Shaping an antibody against a DUF222 protein

The starting design is an antibody Fv that sits against a DUF222 domain-containing protein from Actinomycetes, touching it with all six CDR loops. Every structure and outcome here is a computed prediction, not a measurement.

Target: MTRFGDRDRSLEELERDCWPAPLGVETRLMATARELRRKPLGGLTVEDMRLLIGQDVGLAHLLPLAVEVLRSDPLAKGDMYEGDLLSAVLTRSAEVWGESPELRREVRLIVSELAEVPPALKRQVEGFLAL

Starting design: VH: QVQLQESGPGLVKPSQTLSLTCSFSGFNSSYSDFFVGWIRQPSGKGLEWLAHILSEDIKYYNPSLKSRLTISKDTSKNQVSLKITSVTAADTAVYFCAHIDTFKRNFDYWGQGTLVTVSS VL: DIQMTQSTSSLSASVGDRVTITCRASQSVSGILNWYQQKPGKAVKLLIYYASKLKSGVPSRFSGSGSGTDYTLTISSLQQEDFATYFCQQAYSYPFTFGQGTKLEIK

Computed backbone of the complex, before any changes:
């Protein structure tokens, strides 16, 4: 239900959680995730959301935004492959879905309405529906 | 569920190299985002951080053991290994592997530990 | 290296009690302080990070507080399953260091 006001804010602001500065050298992925946490939610691309969700970063705020994108374009593509945002969403743990049952239902509907499941997503869809 | 399991020799002779393996599962398909560290606990004592690895190019070691430790990662096998050279009785401990959240700086999932005894 | 001290090694309490466990750092760790629970034969569990943030899935009867060098873990109403050893750990700087542990025993 979060509206435009939250989209002007970053995950760092919304979570009220300033990660400590890096304690040493980081991987490129870690450095990117850290940078994206300071970016306004409204400015996050499909690729940005795919990356952050895949790292379990900001799920409380990003899963609703990702589902919003996926309702319009279930096979939205970041930088990896067609449907890679959906793949990142589908592969969250059962604990995540236990905490967000309404989002789980929305994602089940999105998946159920796919005309054709791309081969890259077949296993992820099956795993998600088995939850 | 994220799961980690330690595997080790059980018994090692003094001066030998102790080799430990951590096998992990239950994470998403992005293997490059699962970081592992090693912590040990001598019997009836506290915990001691040993090392952790982000990649083969990015590793952190406890300075007190720096010259004796080697940590490495095999992403194709979902395994992280730790070697400790020139062991003594002081290295007798339960050895744990754990996932490290490097952003929040904590060890959020642990294995059950494996006992290693250095006979001497 | 930052030394972490838990002055109480063992504490006896009854189900329903409020229990407080303390941890002192040899220098400020600026709130980058974790609490863990260890039970025999079980994996260690993270309870609290950043001194006061509750790990997802940890019961709300656990709380943490403190700043600088002095930190506490509180269990507001002790349950049967809470009998364990509790460790604090600083992650402010390398090497990461742990307190010696406080064993919480049933009375």
């Amino acid at each position: 239900m979060t509206r435009f006001g939250d989209r002007d804010r970053s995950l760092e602001e919304l979570e009220r959680d300033c990660w400590p500065a890096p304690l040493g050298v980081e991987t490129r992925l870690m450095a990117t995730a850290r940078e994206l946490r300071r970016k306004p939610l409204g400015g996050l691309t499909v690729e940005d959301m795919r990356l952050l969700i895949g790292q379990d970063v900001g799920l409380a705020h990003l899963l609703p935004l990702a589902v919003e994108v996926l309702r319009s374009d279930p096979l939205a593509k970041g930088d990896m492959y067609e449907g890679d945002l959906l793949s990142a969403v589908l592969t969250r743990s059962a604990e995540v879905w236990g905490e967000s049952p309404e989002l789980r239902r929305e994602v089940r509907l999105i998946v159920s309405e796919l005309a054709e499941v791309p081969p890259a997503l077949k296993r992820q869809v099956e795993g998600f529906l088995a939850l | 569920q994220v799961q980690l399991q330690e595997s080790g020799p059980g018994l090692v002779k003094p001066s030998q190299t102790l080799s430990l393996t951590c096998s992990f599962s239950g994470f998403n398909s992005s293997y490059s985002d699962f970081f592992v560290g090693w912590i040990r606990q001598p019997s009836g004592k506290g915990l001691e951080w040993l090392a952790h690895i982000l990649s083969e190019d990015i590793k952190y070691y406890n300075p007190s053991l720096k010259s004796r430790l080697t940590i490495s990662k095999d992403t194709s096998k979902n395994q992280v290994s730790l070697k400790i050279t020139s062991v003594t009785a002081a290295d007798t401990a339960v050895y744990f592997c754990a996932h490290i959240d490097t952003f929040k700086r904590n060890f959020d999932y642990w294995g059950q530990g494996t006992l290693v005894t250095v006979s001497s | 290296d930052i030394q972490m001290t838990q002055s109480t090694s063992s504490l006896s309490a009854s189900v329903g009690d409020r229990v407080t466990i303390t941890c002192r750092a040899s220098q400020s760790v600026s709130g980058i302080l974790n609490w863990y629970q260890q039970k025999p034969g079980k994996a260690v569990k993270l309870l609290i990070y950043y001194a006061s943030k509750l790990k997802s899935g940890v019961p709300s009867r656990f709380s943490g507080s403190g700043s600088g060098t002095d930190y506490t873990l509180t269990i507001s109403s002790l349950q049967q399953e809470d009998f364990a050893t509790y460790f604090c750990q600083q992650a402010y700087s390398y090497p990461f260091t742990f307190g010696q542990g406080t064993k919480l025993e049933i009375k």

Binder residues carry H: for the heavy chain or L: for the light, and target residues have no prefix. Numbering runs sequentially along each chain.

The interface centres on the helical M30, surrounded by H:F35, H:L54, H:T102 and H:F103, and on the loop before it. There, H:R105 lies across P20 and L23, with light-chain side chains alongside. Each trial is compared with the reference, the best design so far.

What is the expected affinity change for L:I32->F with L:Y94->L? A large decrease. In the reference, L:I32 rests on P20 and L:Y94 on L23. The variant has no reliable pose, so we cannot tell whether added bulk in CDR-L1 or the missing ring in CDR-L3 is responsible.

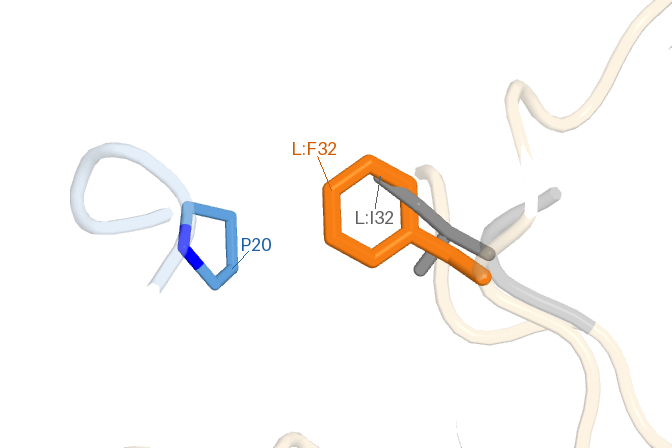
L:I32->F beside P20, with the old side chain gray, the new one orange and the target blue. Here and below, any dashes link polar atoms that lie close in one sampled model; the text follows the consensus of the predictions, so the two can differ.

Do H:S55->D and L:S56->L make a better binder? No, the prediction is about the same. In CDR-L2, leucine trades serine's hydrogen bond to E99 for packing against the helical E95, V96 and E99. The aspartate in CDR-H2 grazes T27, and H:F103 reaches V57. Hydrogen bonds from L:Y50 to D17 and L:K53 to the R16 backbone disappear, perhaps cancelling the gains.

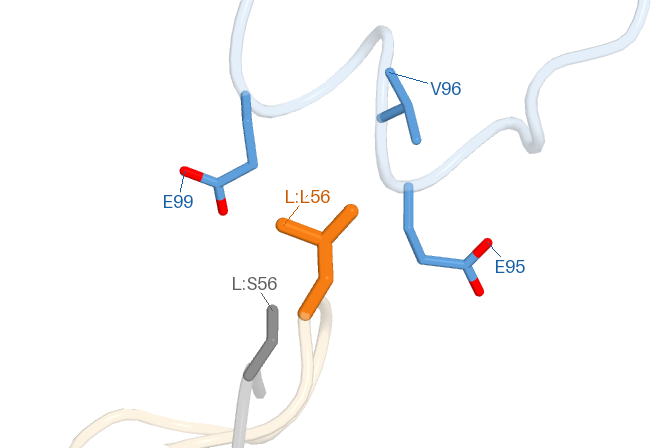
L:S56->L with E95, V96 and E99.

Does pairing H:S30->L with L:S56->L affect predicted binding? It doesn't appear to. Neither side chain at H:30, in CDR-H1, holds a contact, and the light chain again exchanges hydrogen bonds for packing. H:N28 gains a bond to S87 and H:Y31 meets Y81, without a net benefit.

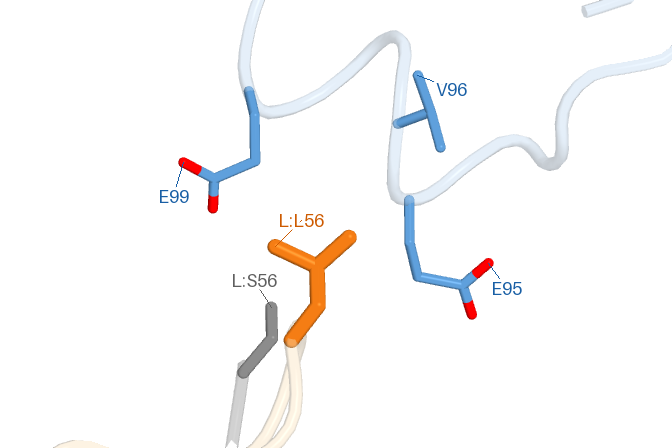
L:S56->L beside the helical E95, V96 and E99.

How should affinity change with H:L54->Y and L:I32->W? It is predicted to fall sharply. The original aliphatic side chains lie against M30 and P20, respectively. Large rings may crowd those spots, but the variant cannot be placed confidently enough to check.

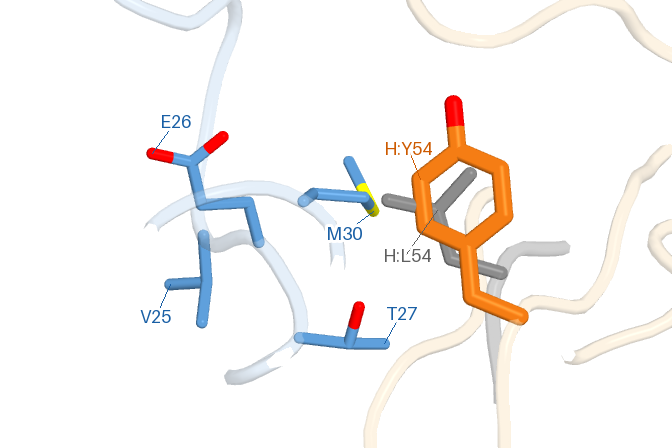
H:L54->Y near V25, T27 and M30.

Is the binder better with H:N28->G and H:S29->P? No, it is modelled as much the same. Glycine gives up asparagine's contact with R92, and proline, like the serine before it, finds no lasting partner. That suggests this part of CDR-H1 contributes little in the reference.

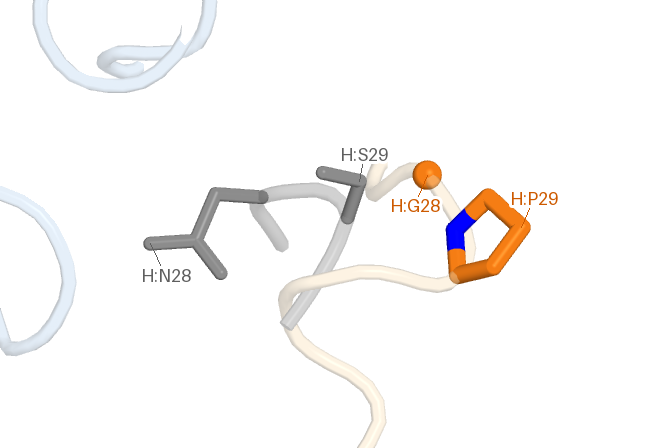
H:N28->G and H:S29->P, with the old binder laid onto the new pose.

Do H:L54->D and L:Y94->L affect binding? They seem to: predicted binding weakens greatly, leaving no dependable pose. Putting a charge where leucine touches the nonpolar M30 is plausibly costly, though losing the aromatic ring on L23 could matter too.

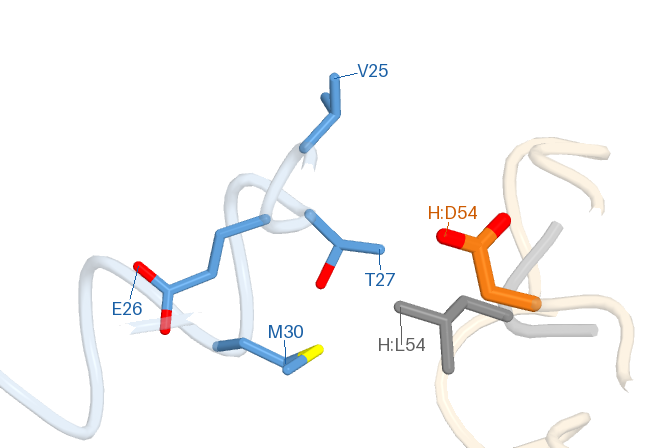
H:L54->D near V25, T27 and M30.

What is expected of affinity after H:Y60->E and L:Y94->V? A decrease. Glutamate in CDR-H2 loses tyrosine's hydrogen bond to the V25 backbone, and valine hardly reaches L23. Both replacements seem too short to hold this target loop. The bond from L:Y50 to D17 also goes.

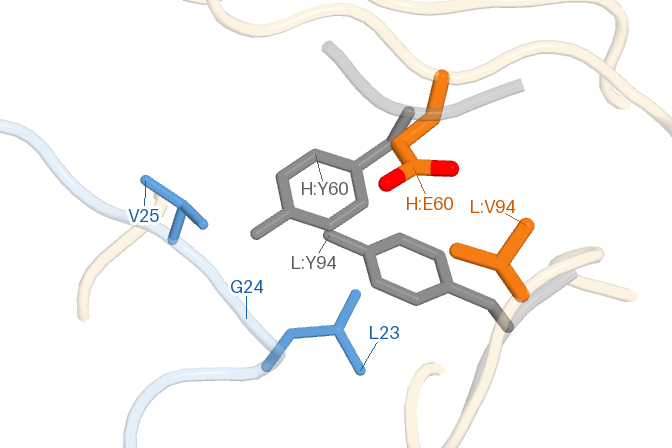
H:Y60->E and L:Y94->V along L23, G24 and V25.

Do H:L54->V and L:Y94->W improve the binder? No, they make a worse one in the model. Tryptophan still covers L23, but the shorter valine only brushes T27 and M30, and H:I58 slips off T27. Looser CDR-H2 packing is a likely cause, although tryptophan's bulk may contribute.

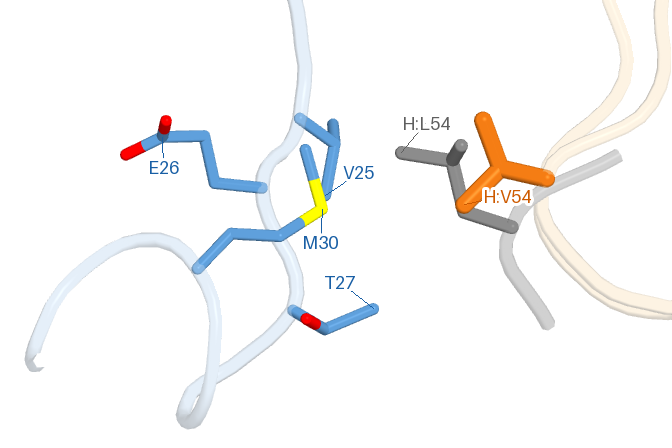
H:L54->V near V25, T27 and M30.

Does binding respond to H:D33->S with L:K53->N? It seems to: computed binding weakens. Serine in CDR-H1 exchanges packing on L29 for a hydrogen bond to Q55. Asparagine loses lysine's bond to the R16 backbone and only skims D17, while L:Y50 gains contact with W19 but stops bonding to D17. The gains apparently fail to cover the losses.

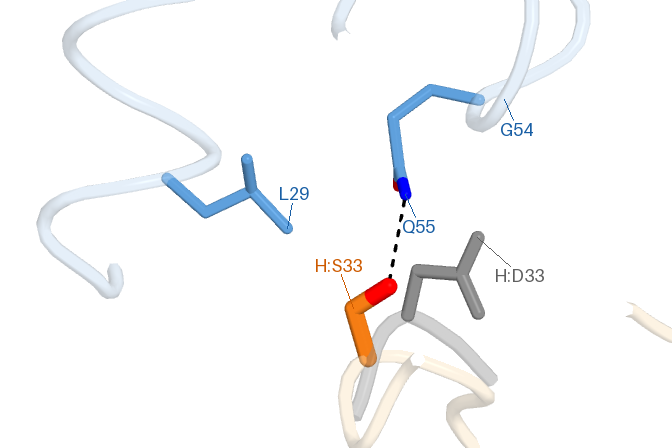
H:D33->S with L29, G54 and Q55.

What affinity change is predicted for H:L54->N with H:Y60->H? A decrease. The polar asparagine leaves M30 and scarcely meets T27, and histidine does not reproduce the bond to the V25 backbone. H:D33 and H:E56 replace H:I58 against T27, and L:Y50 loses its bond to D17. Tyrosine's reach at H:60 may matter more than simply having a ring.

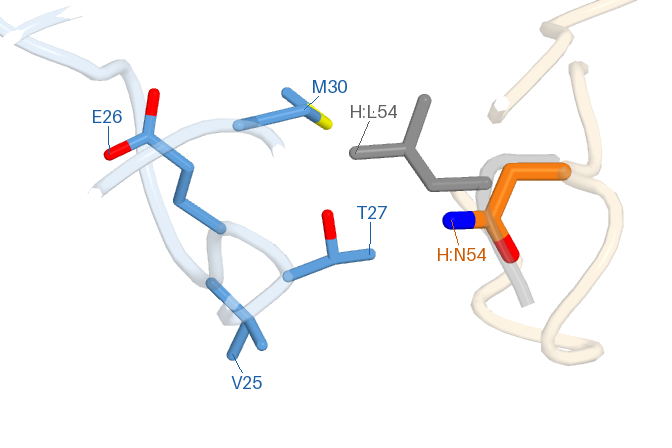
H:L54->N near V25, T27 and M30.

Would H:F35->H and L:Y94->T make a better binder? No, a far worse one by prediction. The swaps put more polar groups where aromatic rings meet M30 and L23. Lost hydrophobic packing is a reasonable guess, with no trustworthy pose to confirm it.

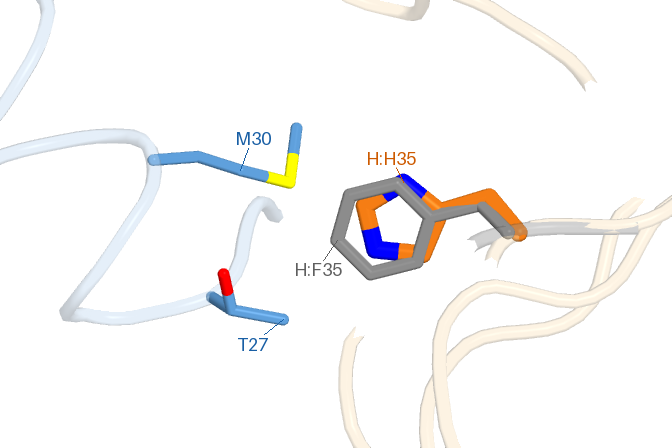
H:F35->H beside T27 and M30.

Do H:I58->S and H:R105->V alter binding? They seem to: modelled binding is much weaker, and the pose is uncertain. In the reference, H:I58 covers V25 and T27, while H:R105 in CDR-H3 spans P20 and L23 and hydrogen-bonds to the A21 backbone. Two short side chains probably cannot do all that.

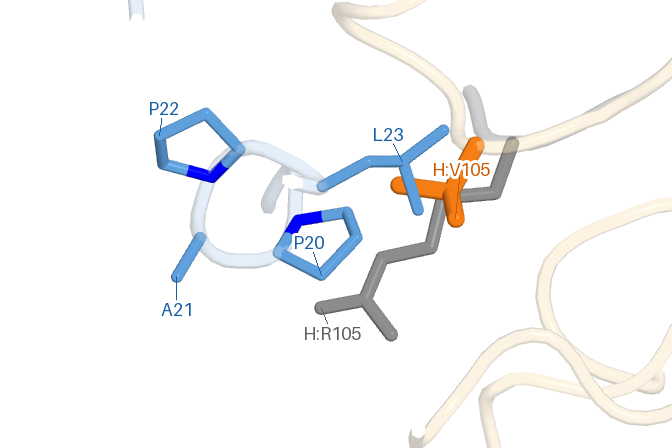
H:R105->V along P20, A21, P22 and L23.

What is the expected affinity change for H:N28->G with L:S56->L? An increase, and this pair becomes the reference. Leucine again lies against E95, V96 and E99, H:F103 gains V57, and the bonds to D17 and R16 are lost. Glycine replaces packing on R92 with light touches on S87, T91, R92 and Q124, perhaps letting CDR-H1 settle closer. Both swaps appear in earlier neutral pairs, so neither earns the credit alone.

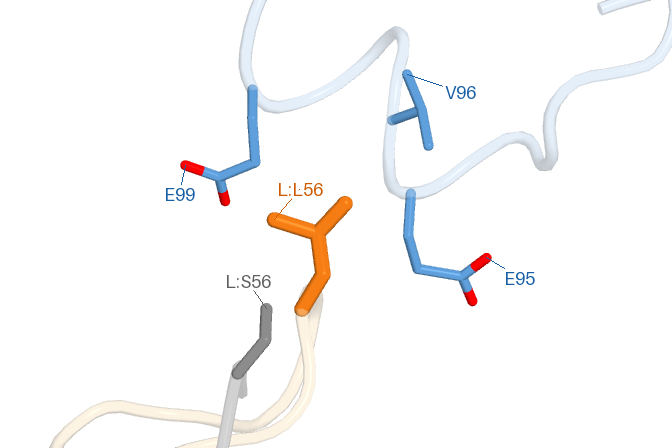
L:S56->L next to E95, V96 and E99.

Do H:T102->I and L:Y94->F improve on this new reference? No, predicted binding is about level. Isoleucine keeps threonine's contact with M30, and phenylalanine stays on L23, suggesting tyrosine's hydroxyl is dispensable. H:Q1 gains contacts with L90 and R92, and the H:F27 backbone bonds to T91, but H:F35 leaves T27 and M30, and H:L54 also leaves M30. Neither swap is kept from this trial.

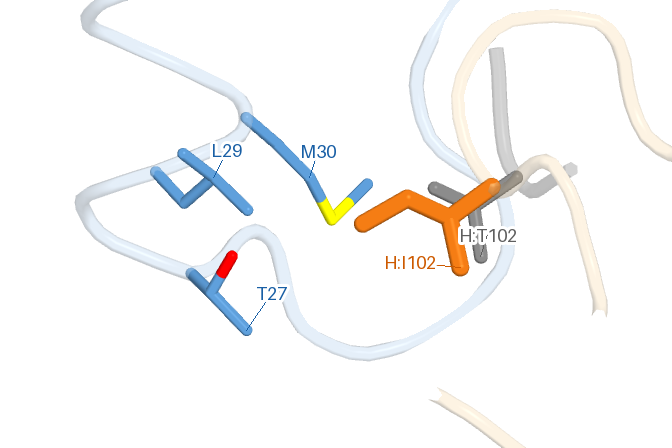
H:T102->I with T27, L29 and M30.

Do H:S29->P and H:D101->N affect binding? They seem to: predicted binding improves, and both are carried forward. Where serine only grazes R50 and Y81, proline nestles against them and A88, with a backbone hydrogen bond to Y81. The H:G28 backbone bonds to T91 and R92, and H:S30 meets M80, although H:F35 and H:L54 shed the same contacts as in the previous trial.

In CDR-H3, asparagine removes a charge and lightly touches Q55, where aspartate has no steady contact. Since the glycine and proline make no difference on the starting design, their new fit may depend on H:N101, L:L56 or both.

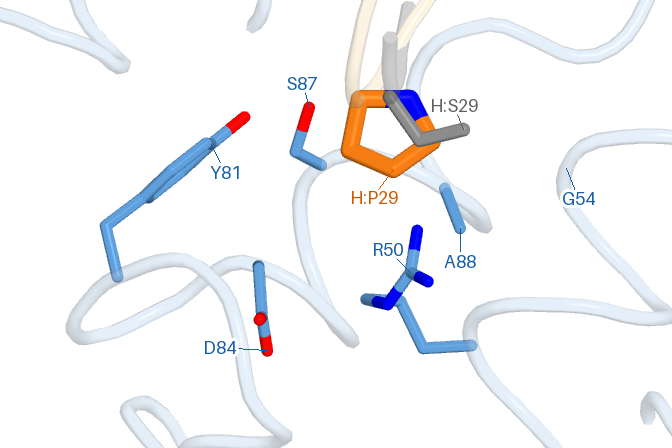
H:S29->P among R50, Y81 and A88.

How is affinity expected to move with H:S55->D and L:Y94->F? Upward, so both join the reference. Serine's faint touch on T27 becomes packing and a hydrogen bond, fitting for a carboxylate beside threonine, and H:E56 gains a bond to the R28 backbone. Phenylalanine holds L23 as tyrosine does. The new contacts point to CDR-H2, but the aspartate is never tested alone, and its earlier pairing is neutral.

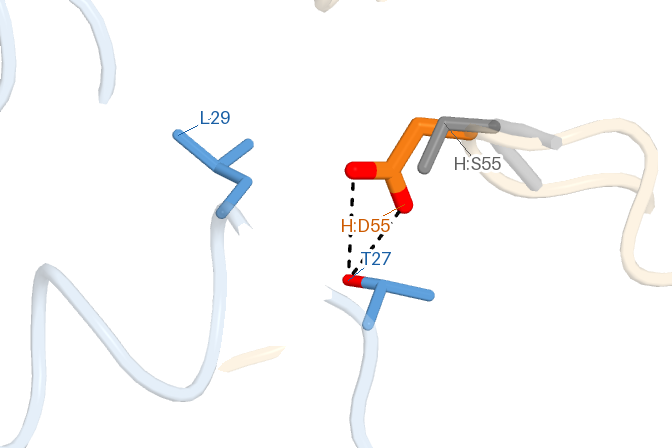
H:S55->D beside T27 and L29.

This is the best design overall, predicted to bind far better than the start. It carries H:N28->G, H:S29->P, H:S55->D, H:D101->N, L:S56->L and L:Y94->F.

Final design: VH: QVQLQESGPGLVKPSQTLSLTCSFSGFGPSYSDFFVGWIRQPSGKGLEWLAHILDEDIKYYNPSLKSRLTISKDTSKNQVSLKITSVTAADTAVYFCAHINTFKRNFDYWGQGTLVTVSS VL: DIQMTQSTSSLSASVGDRVTITCRASQSVSGILNWYQQKPGKAVKLLIYYASKLKLGVPSRFSGSGSGTDYTLTISSLQQEDFATYFCQQAYSFPFTFGQGTKLEIK

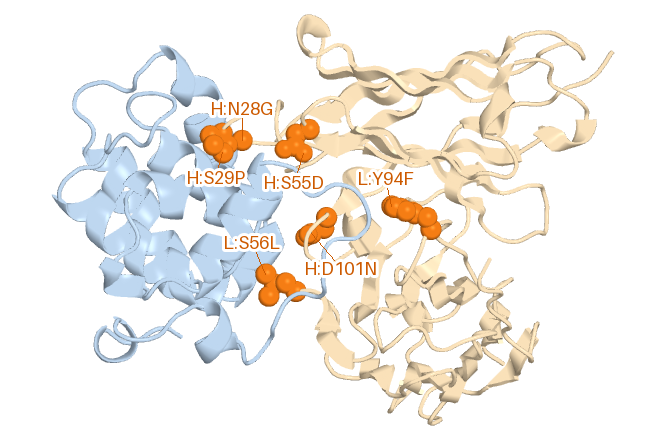
The final complex, with the target pale blue, the binder pale orange and the changed side chains as orange spheres.

The predictions favor preserving the hold on the target loop from P20 to V25: a long arginine at H:105, tyrosine at H:60, isoleucines at H:58 and L:32, and rings on L23 from L:F96 and either phenylalanine or tyrosine at L:94. Next to these, H:F103 provides a hydrophobic anchor on W19, M30 and A33. They also favor widening the interface through swaps in combination: glycine and proline at H:28 and H:29 near T91 and Y81, neutral asparagine at H:101, aspartate at H:55 for T27, and leucine at L:56 against V96.

They disfavor pairs that put large rings at L:32, shorten H:58, H:60 or H:105, make H:35 polar, remove the ring at L:94, or trim H:33 and L:53. Leucine remains the safest choice at H:54, since every pair replacing it fares worse, though contacts do not fully explain why: the final design does without its packing on M30.